Target, an archaeal glutaredoxin domain-containing protein: MDIRVYTTGVCPNCKQLKQALEKQNKTYQEVNMTTAEALTELNMNGVFTLSAPVLQIRNKFYTHDKLFRDNNLDINSLNNILSQEESA

Starting design, a 92-residue minibinder: QKLSLKEGVALMVAYAYSLASGLSELDFSGVSDDTVKAGFAALRLVRQGRLEPDEEVSASALSDEEYEELLREVAARPEEMMRPAREFLERQ

Co-folded model of the target and the binder:
């Protein structure tokens, strides 16, 4: 399962997401979201956010608002996403 | 440099973020002046109603005067100028 995490420099929410993926033994590529190339790639896929992190699994993108509530990672949402993409 | 119409407007949406948001950390150092100009040409075509995402666009499609006018318009009203580009990308 191809996983990318789009991050910015100082990003506590990015750290939460990365730690959660590592706890579940998921391998992921970290991508610097502040470059022209990364932003252009996100925009090519209809993702128009500057809010990190963005989680990409294959060709699907999950923005910050899908992953976090009140500045805390929503583990149930993440687990549902991971379970759904593993069965695809 | 040649871009597809889709690539050009995707670049322009990113470029407008750097102008509007004050995010000085956005890194465009790897993008040539000709590539940016091709992005502006793509923006003009989409604003004029062009719909073919794979159409090739290049810097030569804009005169220097057309480029300078578009640059001024985007600098003045970045979100308004980019709305057709975002709508185009959403339909793809």
């Amino acid at each position: 399962m191809d996983i990318r995490v789009y991050t910015t420099g100082v990003c506590p929410n990015c750290k939460q997401l990365k730690q959660a993926l590592e706890k579940q033994n998921k391998t992921y590529q970290e991508v610097n979201m502040t470059t022209a190339e990364a932003l252009t790639e996100l925009n090519m896929n209809g993702v128009f956010t500057l809010s990190a992190p963005v989680l990409q699994i294959r060709n699907k993108f999950y923005t910050h608002d899908k992953l976090f509530r009140d500045n805390n990672l929503d583990i149930n949402s993440l687990n549902n996403i991971l379970s759904q993409e593993e069965s695809a | 440099q040649k871009l597809s119409l889709k690539e050009g407007v995707a670049l322009m949406v990113a470029y407008a973020y750097s102008l509007a948001s004050g995010l000085s950390e956005l890194d465009f150092s790897g993008v040539s002046d000709d590539t940016v100009k091709a992005g502006f040409a793509a923006l003009r075509l989409v604003r004029q109603g062009r719909l073919e995402p794979d159409e090739e666009v290049s810097a030569s499609a804009l005169s220097d005067e057309e480029y300078e006018e578009l640059l001024r318009e985007v600098a003045a009203r970045p979100e308004e100028m980019m709305r057709p580009a975002r709508e185009f990308l959403e339909r793809q």

The site comprised the target's helical residues Ala36, Leu39, Thr40, Glu41, Asn43 and Met44, flanked by loop residues Thr34, Thr35, Phe48 and Leu50. Binder helix 1 lay against target Leu39, Asn43 and Met44 and reached Phe48 and Leu50. A binder loop ran alongside target Thr34 and Ala36, and helix 4 met target Asn43 and Phe48. All structures and outcomes here were computed, and none was measured. Each candidate carried one substitution and was compared with the template, the best design up to that point.

## Candidate 1: Leu89→Glu

With Leu89→Glu in binder helix 4, predicted binding weakened sharply. Leucine had rested against target Asn43 and Phe48, whereas the glutamate variant could not be placed reliably on the target. A charged group is costly to shield from water and a poor substitute for hydrocarbon beside an aromatic ring, which probably accounted for the loss. The starting design remained the template.

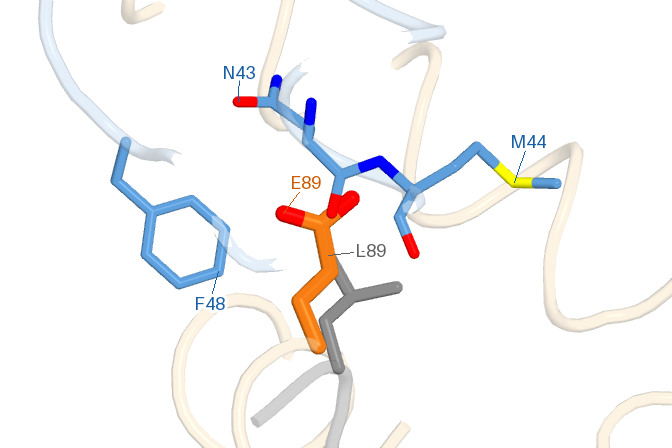
Leu89→Glu laid onto the earlier design's pose, with the old side chain in gray, the new one in orange and target Asn43, Met44 and Phe48 in blue. Throughout, dashed lines are the polar contacts of just the one model drawn; the discussion ignores those that don't recur across predictions.

## Candidate 2: Glu7→Arg

The bottom line on Glu7→Arg in binder helix 1 was greatly improved predicted binding. Glutamate had only leaned on target Met44. Arginine kept that contact and added a salt bridge to target Glu41. Reversing the charge likely turned an unfavorable meeting of acidic groups into an attraction, while arginine's long stem could still lie along the methionine. This candidate became the template.

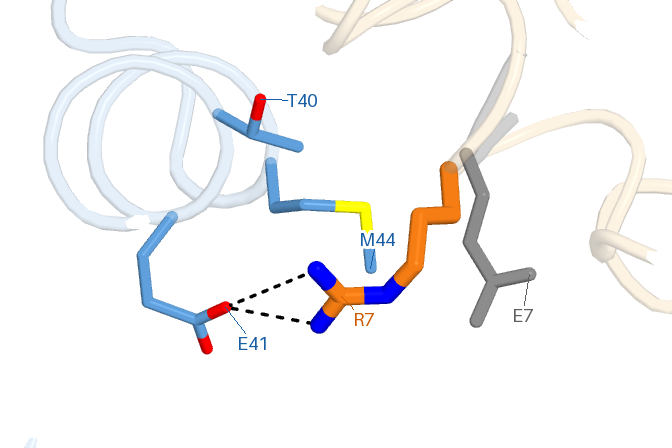
Glu7→Arg beside target Thr40, Glu41 and Met44.

## Candidate 3: Lys6→Arg

What Lys6→Arg in binder helix 1 produced was essentially unaltered computed binding. Both side chains lay against target Met44, and arginine also made a hydrogen bond to its backbone. The substitution preserved the charge and the flexible stem, and the added bond may have done little more than replace one with water. The template kept Lys6.

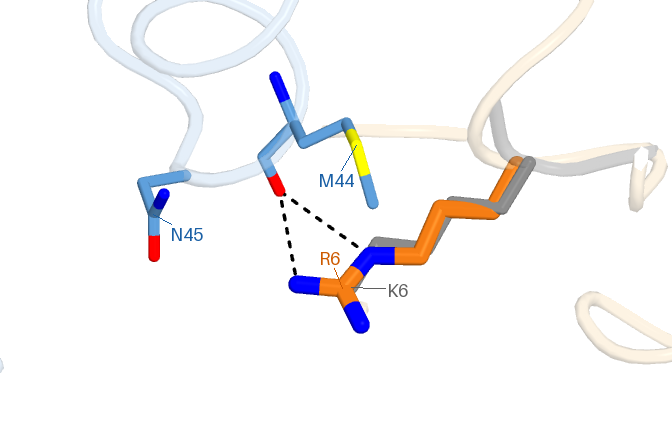
Lys6→Arg beside target Met44 and Asn45.

## Candidate 4: Glu25→Gln

Once Glu25→Gln was introduced into its loop, the binder was predicted to hold neither more tightly nor more weakly. Either residue only grazed target Thr34. Removing a charge at similar size apparently mattered little this far out on the rim, and the substitution was not carried forward.

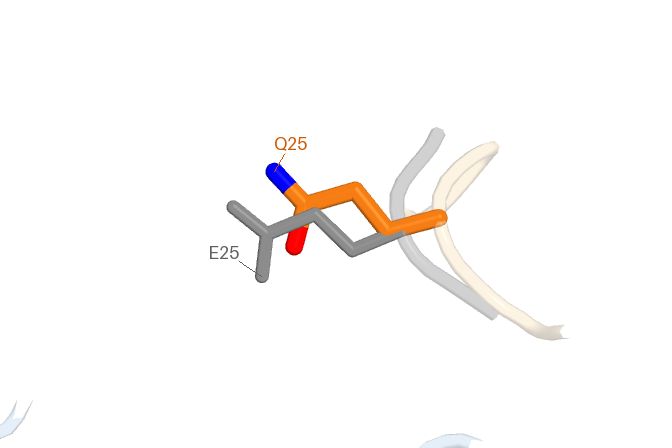
Glu25→Gln, with no target residue near enough to be drawn.

## Candidate 5: Leu89→Trp

Leu89→Trp in binder helix 4 came out far behind the template in predicted binding. In place of leucine's fit against target Asn43 and Phe48, there was no dependable bound arrangement. The large indole ring was probably too bulky for the space. Together with the glutamate result, this suggested that the position needed both nonpolar character and moderate size. Leu89 stayed.

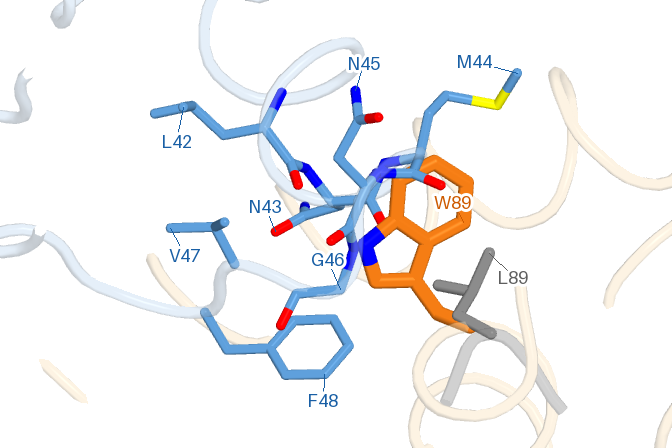
Leu89→Trp laid onto the earlier design's pose, with the target stretch from Leu42 to Phe48.

## Candidate 6: Phe28→Ile

In modelled binding, the Phe28→Ile loop variant underperformed the template. The binder's phenyl ring had covered target Ala36, which isoleucine scarcely reached. Binder Arg7 gained a contact with target Thr40, but that evidently did not compensate. Because alanine offers only a methyl group, its partner probably had to supply the reach and surface. The template kept Phe28.

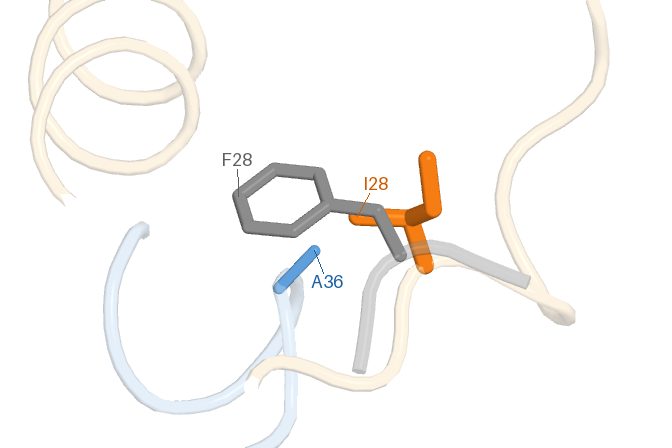
Phe28→Ile beside target Ala36.

## Candidate 7: Ala14→Ile

With Ala14→Ile in binder helix 1, computed binding fell steeply. Alanine had sat against target Leu39, and the isoleucine variant yielded no trustworthy placement from which to read contacts. The helix likely approached the target so closely here that a larger, branched side chain held the surfaces apart. Ala14 was retained.

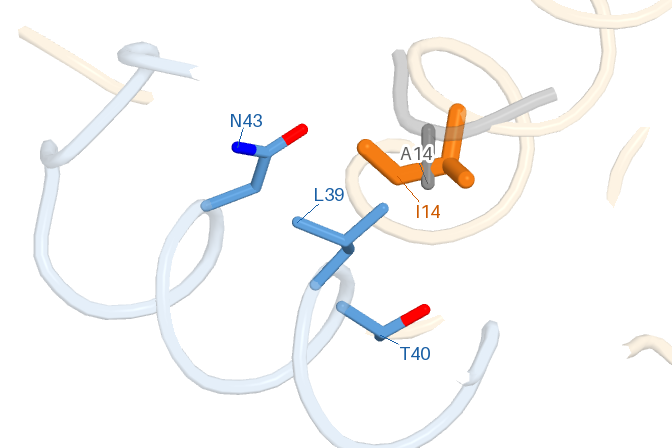
Ala14→Ile with target Leu39, Thr40 and Asn43.

## Candidate 8: Lys6→His

The net result of Lys6→His in binder helix 1 was poorer predicted binding. Histidine preserved the packing against target Met44 and added a hydrogen bond to its backbone, while binder Arg86 lost touch with target Phe48. The local contacts did not explain the decline, though the distant loss or the removal of a positive charge may have contributed. The template was unchanged.

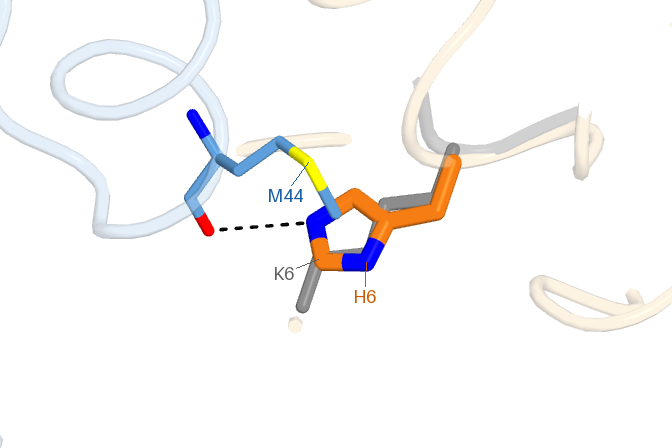
Lys6→His beside target Met44.

## Candidate 9: Leu11→Asn

What Leu11→Asn in binder helix 1 produced was much weaker modelled binding. Leucine had only brushed target Thr40. Asparagine formed a hydrogen bond with it, and binder Glu25 gained a backbone hydrogen bond to target Thr34, so the contacts alone would have suggested an improvement. Leucine may instead have supported the binder's own fold, a role ill suited to asparagine, which is polar and less favorable in helices. Leu11 stayed.

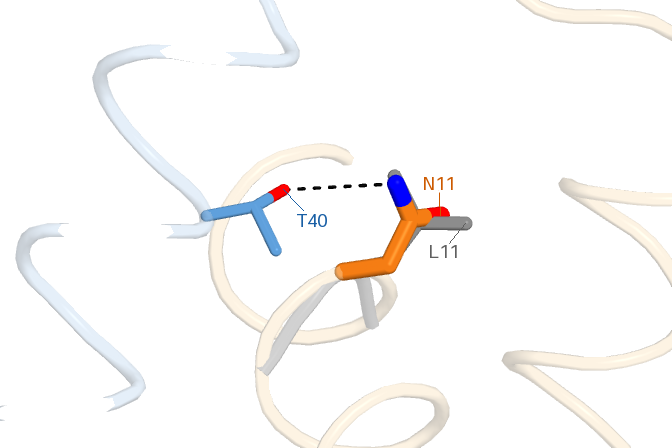
Leu11→Asn beside target Thr40.

## Candidate 10: Val13→Pro

Once Val13→Pro was introduced into helix 1, the design became a weaker binder by prediction. Proline maintained valine's contact with target Asn43 and also reached Phe48. However, proline lacks the amide hydrogen needed for helical hydrogen bonding, and strain in this central helix plausibly outweighed the added contact. The template kept Val13.

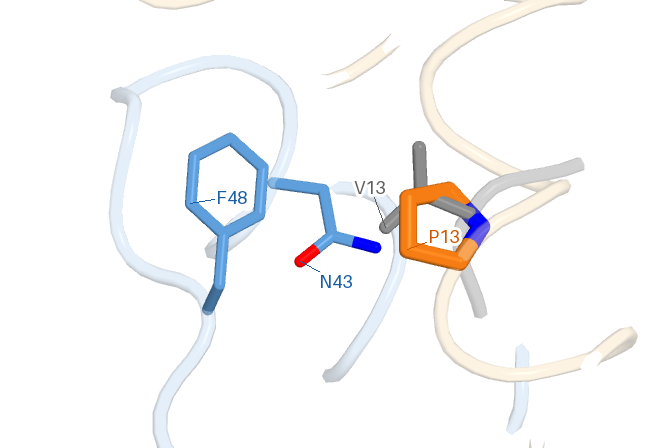
Val13→Pro beside target Asn43 and Phe48.

## Candidate 11: Arg86→Trp

Arg86→Trp in binder helix 4 finished behind the template in expected binding. Tryptophan lay against target Phe48 as arginine had, but binder Glu90 lost its contact with that ring. A rigid indole may have shared the surface less readily than a flexible arginine, so pairing aromatic with aromatic brought no advantage. Arg86 was retained.

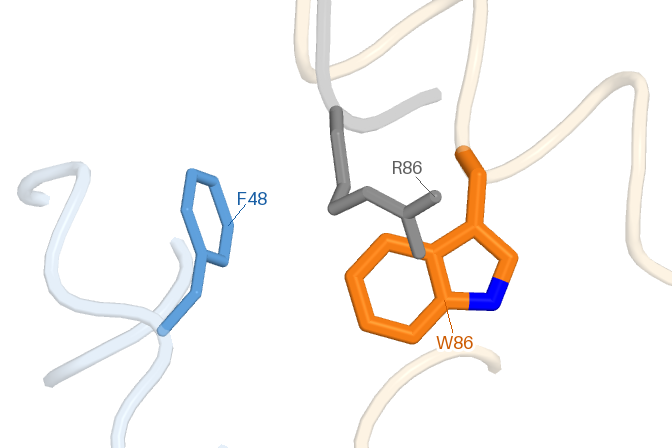
Arg86→Trp beside target Phe48.

## Candidate 12: Leu26→Ile

The Leu26→Ile loop variant outperformed the template in predicted binding. In the template, binder Leu26 contacted only target Thr34, although it had also reached Leu39 in the starting design. Isoleucine engaged target Thr34, Thr35 and Leu39 together. Since these side chains are isomers, the gain probably came from shape, with branching nearer the backbone fitting this surface better. The candidate became the template, carrying Arg7 and Ile26.

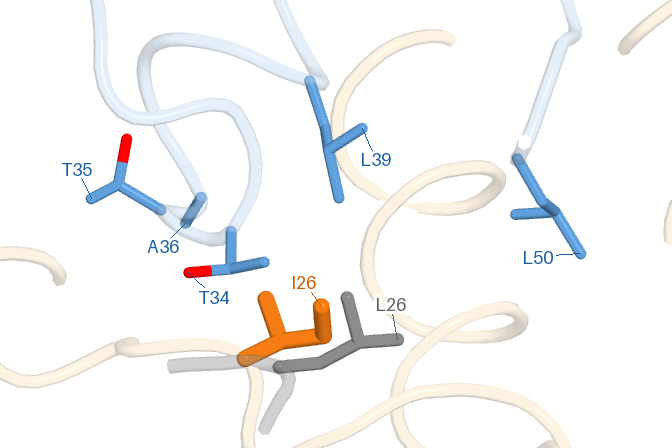
Leu26→Ile with target Thr34, Thr35, Ala36, Leu39 and Leu50.

## Candidate 13: Tyr17→Gln

With Tyr17→Gln in binder helix 1, computed binding improved. In the template, tyrosine lay against target Leu39 and Leu50, without the hydrogen bond to the Phe48 backbone seen in the starting design. Glutamine gave up Leu39, kept Leu50, and hydrogen bonded to both target Asn43 and the Phe48 backbone. Its flexible amide can donate and accept hydrogen bonds, which likely suited these polar groups better than a large ring did. Gln17 joined Arg7 and Ile26 in the new template.

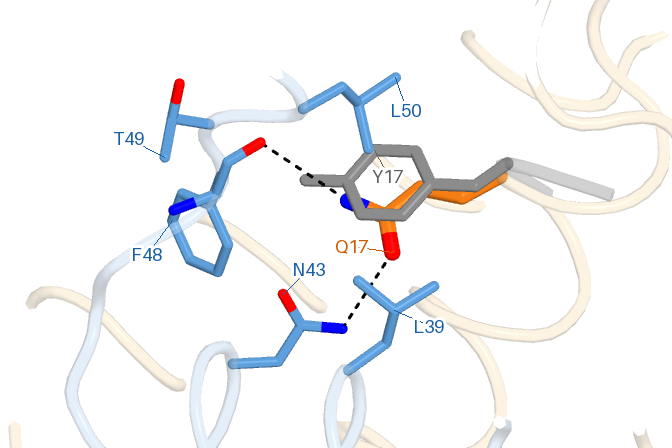
Tyr17→Gln with target Leu39, Asn43, Phe48, Thr49 and Leu50.

## Candidate 14: Glu90→Gln

The bottom line on Glu90→Gln in binder helix 4 was that predicted binding was practically unaffected. Glutamine rested on target Phe48 just as glutamate had. The contact seemed to depend on their shared shape more than on charge, and the template kept Glu90.

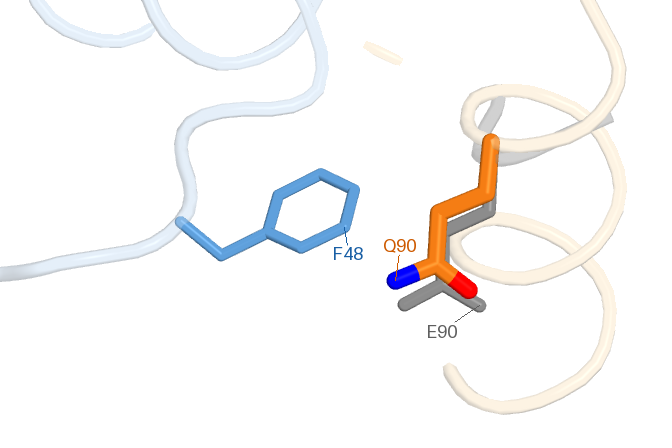
Glu90→Gln beside target Phe48.

## Candidate 15: Phe28→Ser

What Phe28→Ser in the binder loop produced was far weaker modelled binding. The ring's contact with target Ala36 disappeared, and serine found no lasting partner on the target. Binder Ile26 picked up Ala36, but binder Leu89 lost target Asn43. As with isoleucine at position 28, a smaller residue apparently could not do the ring's job, and small, polar serine fell further behind its template. Phe28 stayed.

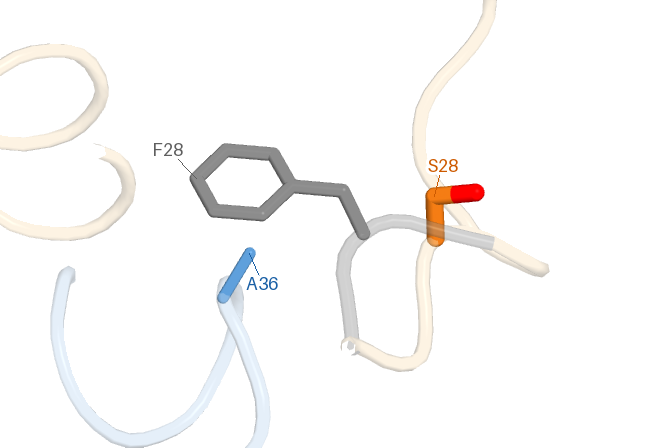
Phe28→Ser with target Ala36.

## Candidate 16: Lys6→Arg

Once Lys6→Arg was introduced into helix 1 of the updated template, the binder was predicted to bind about as well as before. Lysine by now both lay against target Met44 and hydrogen bonded to its backbone, and arginine reproduced those interactions. The two residues thus appeared interchangeable in both backgrounds tested. The template kept Lys6.

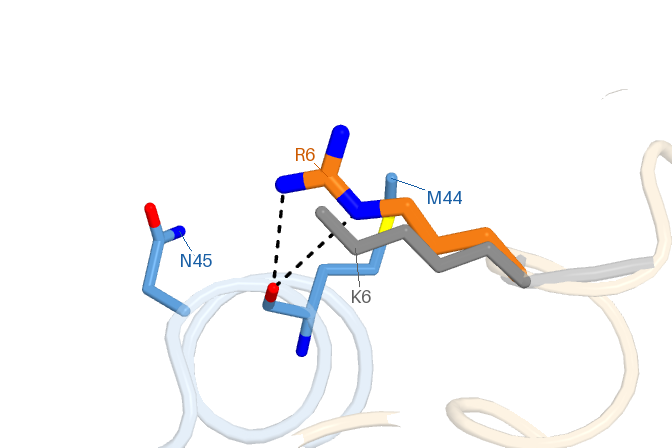
Lys6→Arg with target Met44 and Asn45.

## The resulting design

The best design overall was candidate 13, which combined Glu7→Arg, Leu26→Ile and Tyr17→Gln. Its predicted binding was far better than that of the starting design, and its interface was modelled with confidence.

Final sequence: QKLSLKRGVALMVAYAQSLASGLSEIDFSGVSDDTVKAGFAALRLVRQGRLEPDEEVSASALSDEEYEELLREVAARPEEMMRPAREFLERQ

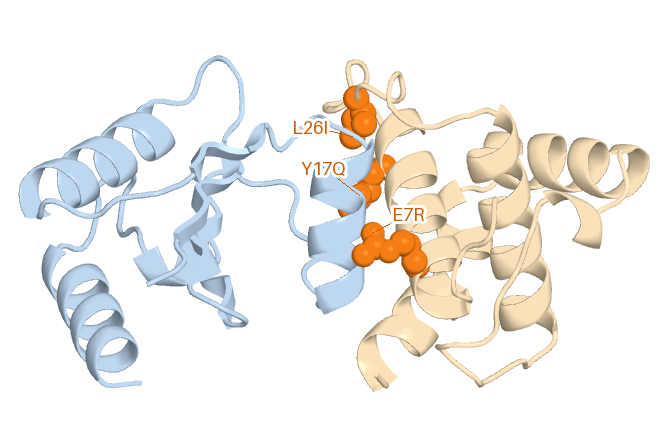
The whole final complex, with the target in pale blue, the binder in pale orange and the side chains that differ from the start as orange spheres.

## What the predictions favored

On binder helix 1, the predictions favored a long, positive side chain at position 7, where arginine paired with target Glu41 and gave the largest gain. They also favored glutamine at 17 for target Asn43 and the Phe48 backbone, a small residue at 14 against target Leu39, and lysine or arginine at 6 beside target Met44. Binder Ala10 contacted target Asn43 and Met44 but was never varied.

In the binder loop, the preferred residues were isoleucine at 26, spanning target Thr34, Thr35 and Leu39, and phenylalanine at 28 over target Ala36. Between them, the unvaried Asp27 bonded backbone to backbone with target Thr34 and Ala36. On helix 4, a medium-sized nonpolar Leu89 and a flexible Arg86 suited target Phe48. Binder positions 25 and 90 accepted either glutamate or glutamine.

The predictions disfavored added bulk at binder positions 14, 86 and 89, a negative charge at 89, smaller residues at 28, histidine at 6, proline at 13 and asparagine in place of Leu11. Those last three each added a contact with the target and still lost ground, so a new contact appeared worthwhile only when the helix and the surrounding packing could accommodate it.